# Redesigning a minibinder for bacterial triosephosphate isomerase

The target is bacterial triosephosphate isomerase: MARRPLVMGNWKLNGSKAFTKELIEGLKAELANVNGCDVAIAPPVMYLAEAETALVGSKIVLGAQNVDVNVKGAFTGDISTEMLKDFGAKYIIIGHSERRTYHKESDEFIAKKFAALKKQV

The starting binder: GIDLRRLTDDNPEGLRAAYAPPTAAPLPTDPVARRVVEIIDARFRRLGVRDADFPVRLGNIPYRLVR

This is the structural model for those sequences.
Amino acid sequence: MARRPLVMGNWKLNGSKAFTKELIEGLKAELANVNGCDVAIAPPVMYLAEAETALVGSKIVLGAQNVDVNVKGAFTGDISTEMLKDFGAKYIIIGHSERRTYHKESDEFIAKKFAALKKQV
Amino acid sequence: GIDLRRLTDDNPEGLRAAYAPPTAAPLPTDPVARRVVEIIDARFRRLGVRDADFPVRLGNIPYRLVR
């Protein structure tokens, strides 16, 4: 049987606290009665905590725009799979063309991100 | 090298991968999903965001789009 469709809205490099509240309140209202489709949003990391709080009580799932391959230690600035799970993220974007282009992420590097996500069970 | 299309998300309890292809994905054929895309996009546009996109589950992307 085919998976339920997923629609995930990627904010890219946009947002503010006010944006987070207004967007999520509007989506919760407009999507309250949607069935047969999973819905997620992917805010910038800076807004994950606020988005998690705002999504309480809805079916809208939290996602994130990136993850790093290392899980802890001397990797200043990295965001681990464990951190994203701690903030309630479920869908993590990997292999975005903007990261391939501007951050030079190779297919091999993207596969390592996938492996890190798979291990987080 | 690595073919990302062969990677499958079989971890229902953990984190799941979503993929953003090199070009904009077409609108979903499923009518509910299409309506949801339209609703979310309209809300982004109302807030001044015109560059949002809609990543897909890993494994739904043609091989050429992941390169």

Every structure and binding outcome here is a computed prediction, not a laboratory measurement.

## The binder's helix and the loops on either side

Problem: Does the Leu4Phe/Phe44Gly/Arg57Ile variant gain or lose affinity for the target?

Solution: It loses predicted affinity, so the starting design remains the running best. In the binder's helix, Phe44 rests against target Gly9, Trp11, Phe19 and Leu23, a greasy patch that glycine hardly reaches. On the second strand, Ile57 meets target Leu6 and Tyr91 but gives up arginine's salt bridge to Asp38. The new loop residue Phe4 only grazes target Phe114. Losing the ring at 44 is a plausible cause, though the swaps arrive together.

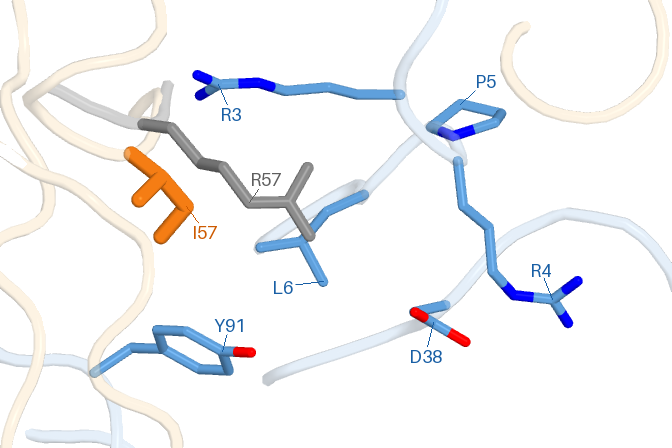
Arg57Ile near target Leu6, Asp38 and Tyr91, with the old side chain gray, the new one orange and target residues blue. Here and below, any dashes link polar atoms that lie close in one sampled model; the description keeps to bonds found in a majority of the models.

Problem: Could you tell me whether Asp51Leu improves affinity?

Solution: No, predicted affinity drops. Asp51, in the loop after the helix, hydrogen-bonds to target Asn14 and, through its backbone, to Lys12. Leucine loses both bonds, and the binder's nearby Asp53 loses its bonds to target Asn10. This polar network appears to be disturbed.

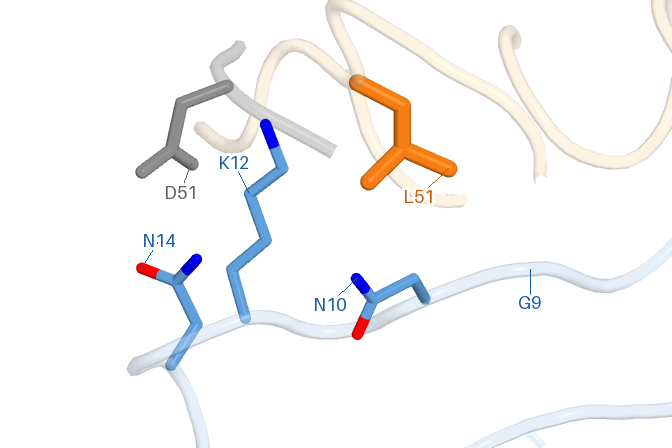
Asp51Leu with target Gly9, Asn10, Lys12 and Asn14.

Problem: How does Leu4Glu change affinity?

Solution: The prediction leaves it about unchanged, and the swap is not kept. Leu4 lies against target Ile110 and Ala111, while glutamate finds no lasting partner. The binder's Ile2 picks up Ile110, which may compensate.

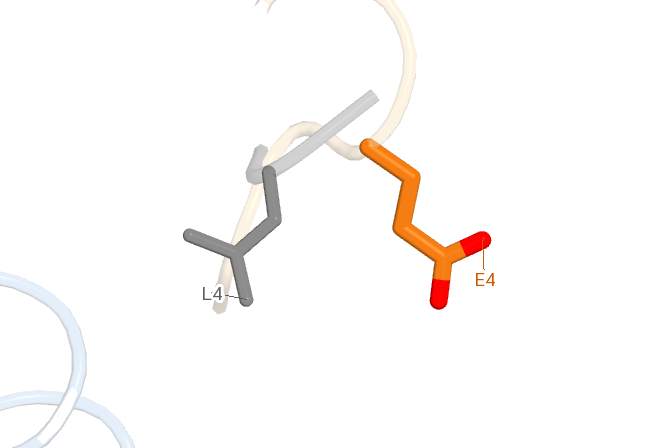
Leu4Glu, with the old binder overlaid on the new pose and no target residue close enough to draw.

Problem: Claim: the Leu47Ile variant and the running best bind about equally. True or false?

Solution: True, as modelled, so Leu47 stays. Both side chains reach from the helix to target Phe19, Glu22 and Leu23. They share a size and a hydrophobic character, and the different branching seems to matter little.

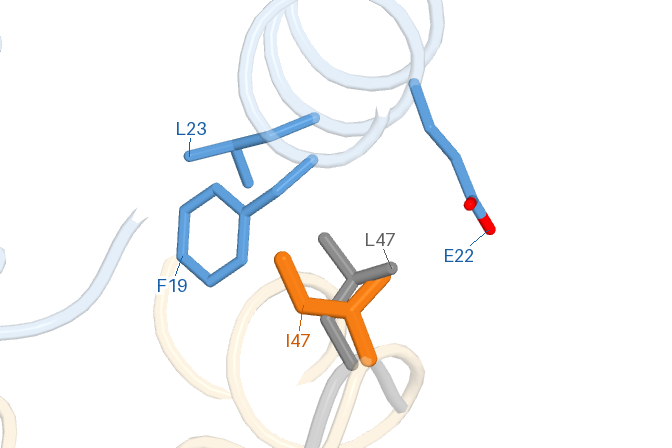
Leu47Ile against target Phe19, Glu22 and Leu23.

Problem: Is the binder worse after Asp10Asn/Phe44Tyr/Arg67Ser than the running best?

Solution: Yes, it is predicted to bind far worse. Neutralizing loop residue Asp10 removes its salt bridge to target Lys118. Tyr44 gains a hydrogen bond to the backbone of target Gly9 but loses Phe19, and position 67, at the tail's end, has no stable contact either way. The lost charge pair or a hydroxyl in an oily site could be responsible.

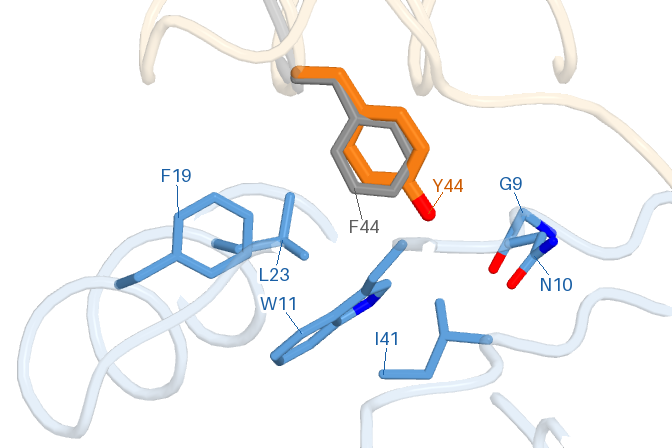
Phe44Tyr among target Gly9, Trp11, Phe19 and Leu23.

Problem: Tell me whether the Asp51Phe variant gains or loses affinity.

Solution: Neither; computed affinity is about the same, and Asp51 stays. Phenylalanine drops the hydrogen bond to target Asn14 but, unlike leucine, preserves the backbone bond to Lys12. That suggests the loop's placement matters more than its acidic side chain.

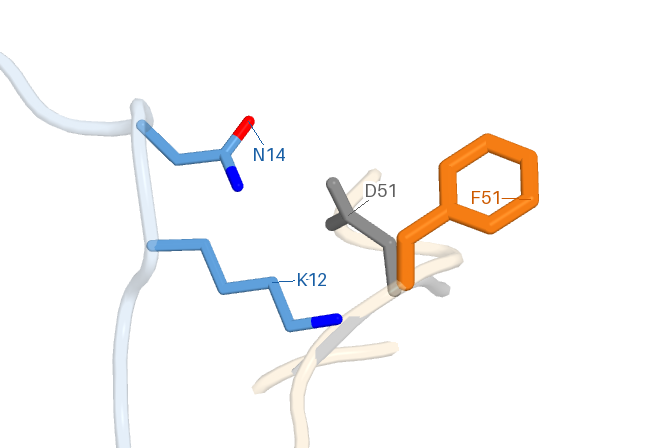
Asp51Phe beside target Lys12 and Asn14.

Problem: I'd be obliged to know whether Asp51Trp improves affinity.

Solution: No, predicted affinity holds steady, and the running best stands. Again the bond to target Asn14 goes and the backbone bond to Lys12 survives. The larger ring makes no lasting contact of its own, so bulk seems tolerated here without being useful.

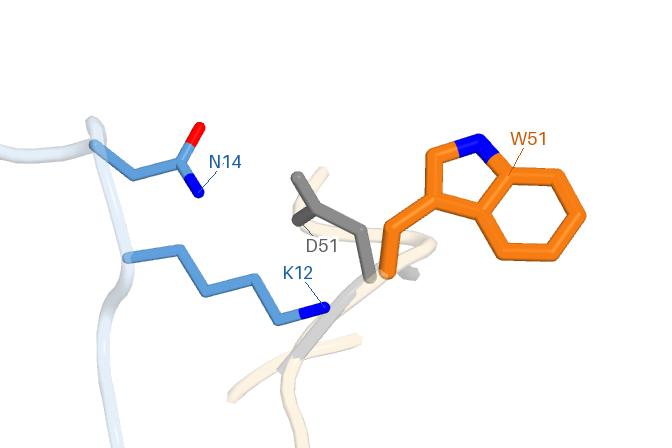
Asp51Trp beside target Lys12 and Asn14.

## The N-terminal loop and the helix face

Problem: How does Leu4Phe alone change affinity?

Solution: It raises predicted affinity, and this variant becomes the running best. Phenylalanine keeps leucine's contacts with target Ile110 and Ala111 and extends to Asp107 and Phe114. The broad ring probably covers more of this mostly hydrophobic helix face. In hindsight, the first round's loss points to its other swaps or to the combination.

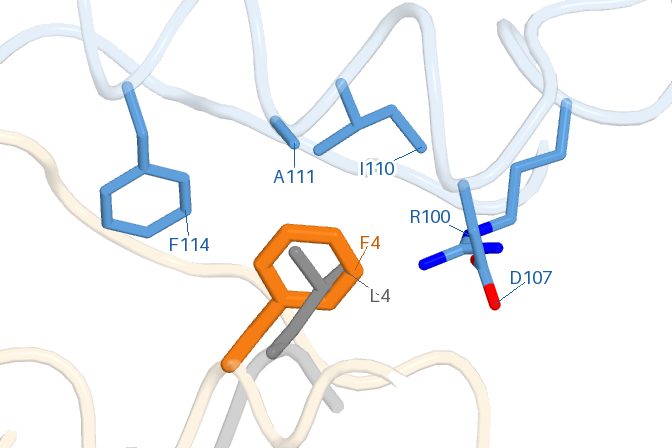
Leu4Phe against target Asp107, Ile110, Ala111 and Phe114.

Problem: True or false: the Thr8Asp variant and the running best bind about equally?

Solution: False; the variant is predicted to bind worse and is dropped. Thr8 has no regular partner, whereas Asp8 makes a backbone hydrogen bond to target Lys118. Further along the loop, however, the binder's Asn11 loses its bond to target Gln120, and its Pro12 and Gly14 lose theirs to Lys90. The new bond seems to come at the expense of the loop's fit.

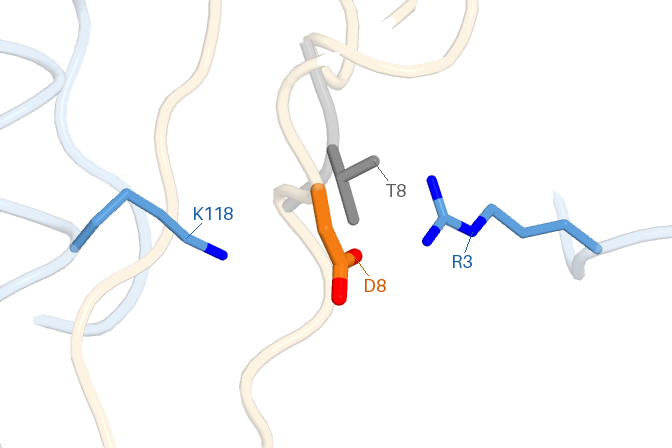
Thr8Asp with target Arg3 and Lys118.

Problem: Does Leu15Phe/Val37Asp/Arg43Asn make a worse binder than the running best?

Solution: Yes, modelled binding is weaker. Just before the first strand, Phe15 keeps leucine's pocket, which includes target Ile92 and Leu117, and adds Leu84 and Ala89. In the helix, Asp37 sets a charge against hydrophobic target Val7, and Asn43 trades a salt bridge to target Glu30 for a hydrogen bond. Either helix swap could outweigh the extra packing, but none of the three is tested alone.

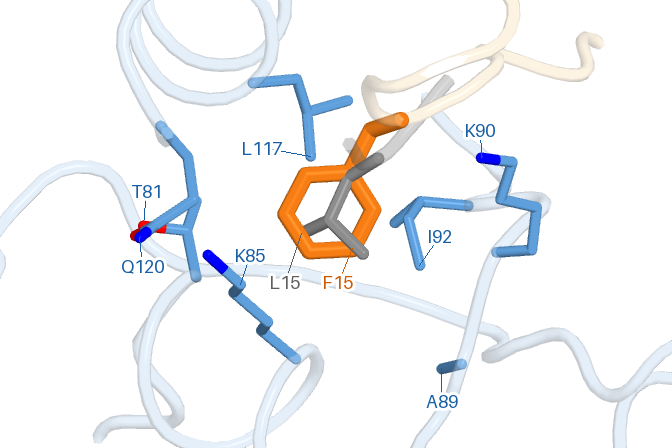
Leu15Phe among target Lys85, Ala89, Ile92 and Leu117.

Problem: Does the Leu7Asp/Glu13Asp/Phe44Leu variant gain or lose affinity?

Solution: It loses affinity in the prediction and is set aside. Asp7 and Asp13 gain backbone hydrogen bonds to target Arg3 and Lys85 respectively, but Asp7 also puts a charge where leucine lay against target Phe114. The smaller Leu44 keeps target Trp11, Phe19 and Leu23 while losing Gly9. Both hydrophobic sites may suffer, and their shares cannot be separated.

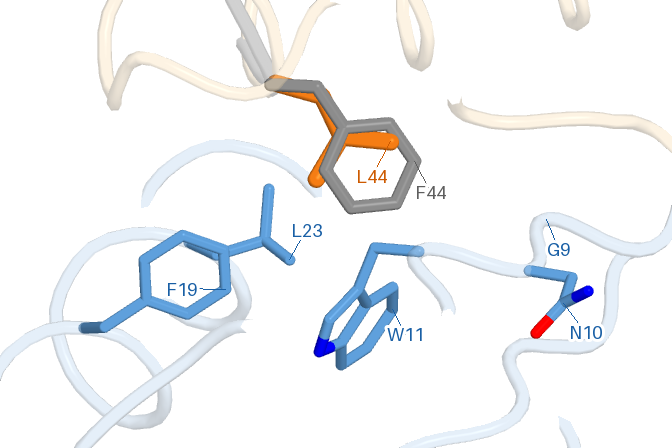
Phe44Leu among target Gly9, Trp11, Phe19 and Leu23.

## The strands and their flanking loops

Problem: Would you tell me whether Tyr63Trp improves affinity?

Solution: No, computed affinity falls, so Tyr63 stays. Neither ring makes a lasting target contact from this loop near the binder's tail. Elsewhere, the binder's Ala18 loses target Met8 and its Asp53 stops resting on His96, but the contacts offer no direct explanation.

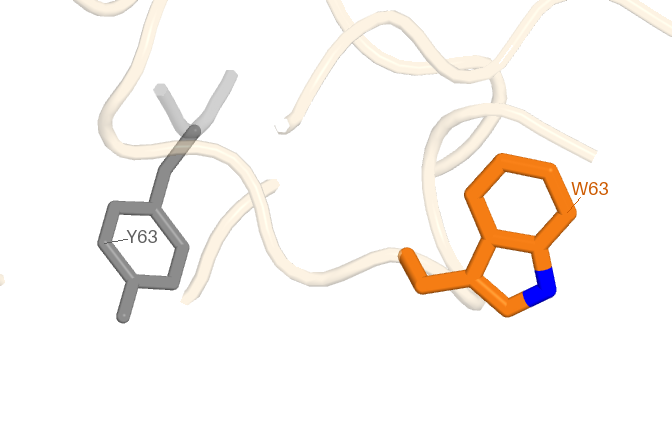
Tyr63Trp, with the old binder overlaid on the new pose and no target residue near enough to show.

Problem: What does Leu65Arg do to affinity?

Solution: It lowers predicted affinity and is not kept. Position 65, on the third strand, has no stable target contact with either side chain. The binder's Pro55 loses its backbone pairing with target Met8, so the effect may be an indirect shift in the pose.

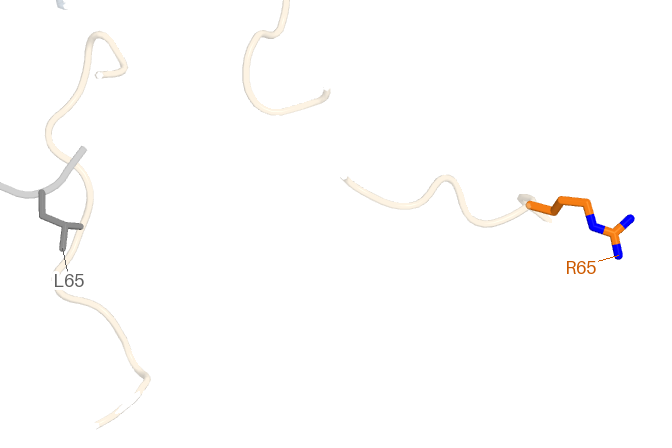
Leu65Arg, with the old binder overlaid on the new pose and no target residue within drawing range.

Problem: Claim: the Leu7Phe/Leu15Thr/Val56Glu variant binds about as well as the running best. True or false?

Solution: False; it is expected to bind far worse. Phe7 still meets target Phe114. Thr15 hydrogen-bonds to target Gln120 and the Ala89 backbone but no longer reaches Thr81 or Lys85. On the second strand, Glu56 abandons valine's contact with target Val7. Polar replacements at these packing positions are the likely trouble, though neither is isolated.

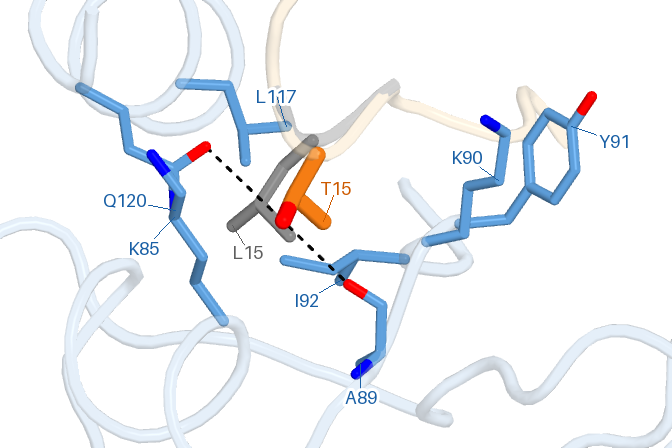
Leu15Thr near target Lys85, Ala89, Ile92 and Gln120.

Problem: Is the binder worse after Arg16Ser/Ala18Gly/Phe54Val?

Solution: Yes, far worse by prediction. On the first strand, Ser16 keeps its backbone pairing with target Lys90 and Ile92 but loses arginine's hydrogen bond to Tyr91. Gly18 loses contact with target Met8 and the backbone bond to Ile94. On the second strand, Val54 gives up target Gly9 and only brushes Val7 and Met8. Smaller side chains and glycine's flexibility may together loosen the sheet shared with the target.

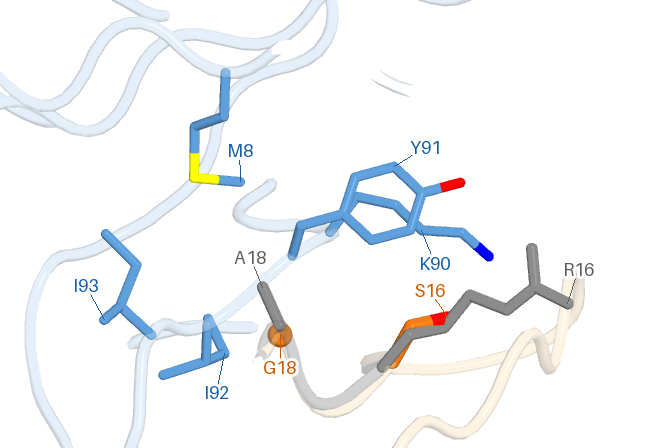
Arg16Ser and Ala18Gly along target Met8, Lys90, Tyr91, Ile92 and Ile93.

Problem: Tell me whether the Ala18Val/Pro55Ala/Tyr63Trp variant gains or loses affinity.

Solution: It gains predicted affinity, and all three swaps join the running best. Val18 keeps the backbone pairing and the contact with target Met8, and adds Tyr91 and Ile93. Ala55 retains its backbone bond to target Met8 but sheds proline's packing, including against Ile93. Trp63 now reaches target Leu6. Valine suits strands and may use space that proline vacates, but the credit belongs to the set, especially as Tyr63Trp alone was unfavorable.

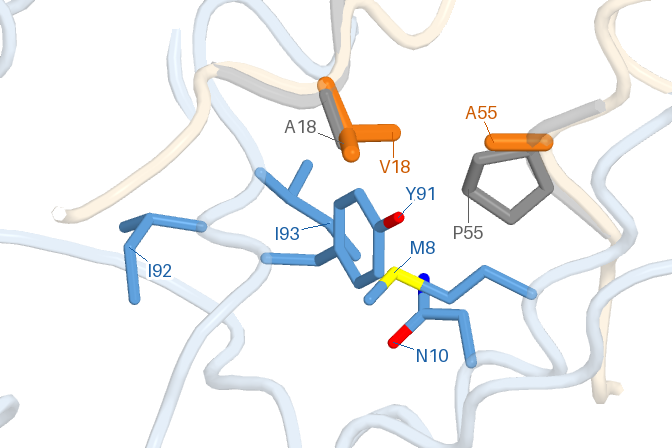
Ala18Val and Pro55Ala with target Met8, Asn10, Tyr91, Ile92 and Ile93.

Problem: Could you say whether Leu65Arg improves affinity on this new background?

Solution: No, modelled affinity is steady, and Leu65 stays. Arginine only skims target His96 and Ser97, where leucine had no lasting partner. The earlier penalty does not recur, so it apparently depends on the rest of the binder.

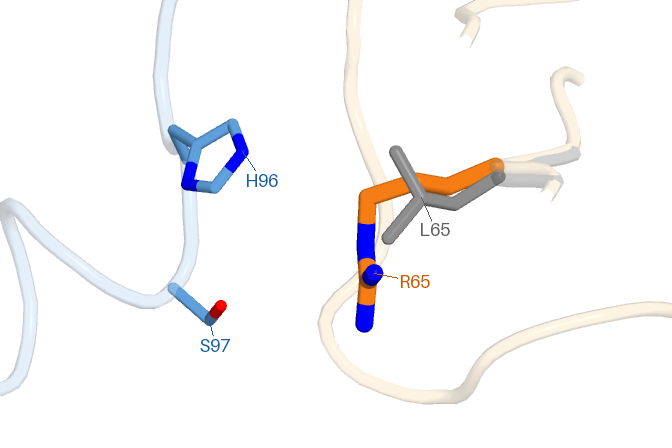
Leu65Arg near target His96 and Ser97.

Problem: How does Ala24Phe change affinity?

Solution: The prediction is about unchanged, and the swap is not kept. In the loop between the first strand and the helix, neither alanine nor phenylalanine settles against the target, so the ring presumably has nothing to contribute.

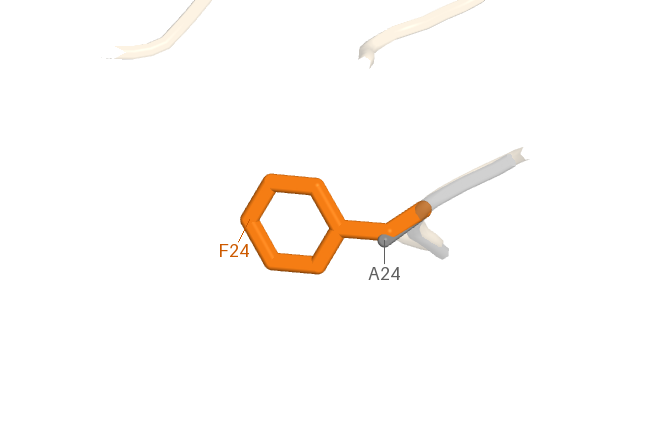
Ala24Phe, with no target residue close enough to draw.

## What this target wants from a binder

The best design overall carries Leu4Phe/Ala18Val/Pro55Ala/Tyr63Trp. It is predicted to bind far better than the starting design, with a confidently modelled interface.

Its sequence: GIDFRRLTDDNPEGLRAVYAPPTAAPLPTDPVARRVVEIIDARFRRLGVRDADFAVRLGNIPWRLVR

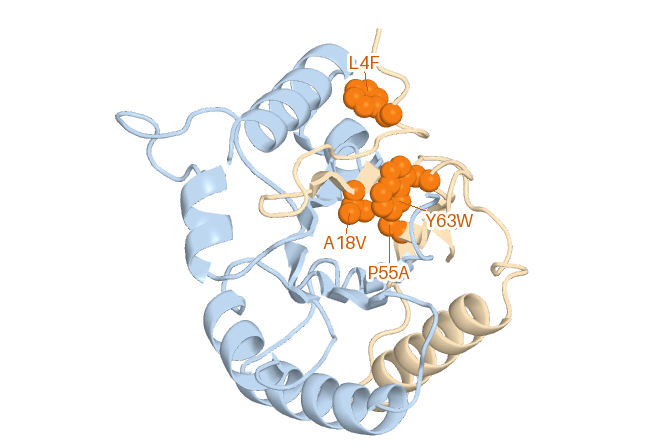
The final complex, with the target pale blue, the binder pale orange and the side chains that differ from the start as orange spheres.

The predictions favor a binder that pairs its strands with the target's: positions 16, 18 and 20 along target Lys90 to Ile94, and positions 53, 55 and 57 along target Leu6 to Asn10. Valine at 18 with alanine at 55 suits this sheet, in the company of Trp63.

Around the sheet, they favor hydrophobic side chains. The clearest single gain is phenylalanine at binder position 4, against target Ile110 and Ala111. Leucine or isoleucine serves at 47. Combined swaps suggest, less firmly, keeping Phe44 against target Trp11 and Phe19, Leu15 in the pocket by Ile92 and Leu117, and Leu7, Val37 and Val56 on their nonpolar partners. Among polar contacts, the best design retains Arg43 to target Glu30, Asp53 to target Lys12, and the backbone bond from position 51 to that same lysine.

The predictions disfavor leucine at 51 and aspartate at 8, along with combinations that shrink strand residues or put charges at positions 7, 37 or 56. A new hydrogen bond is no guarantee of a gain, and swaps near the tail need judging on the background where they will be used.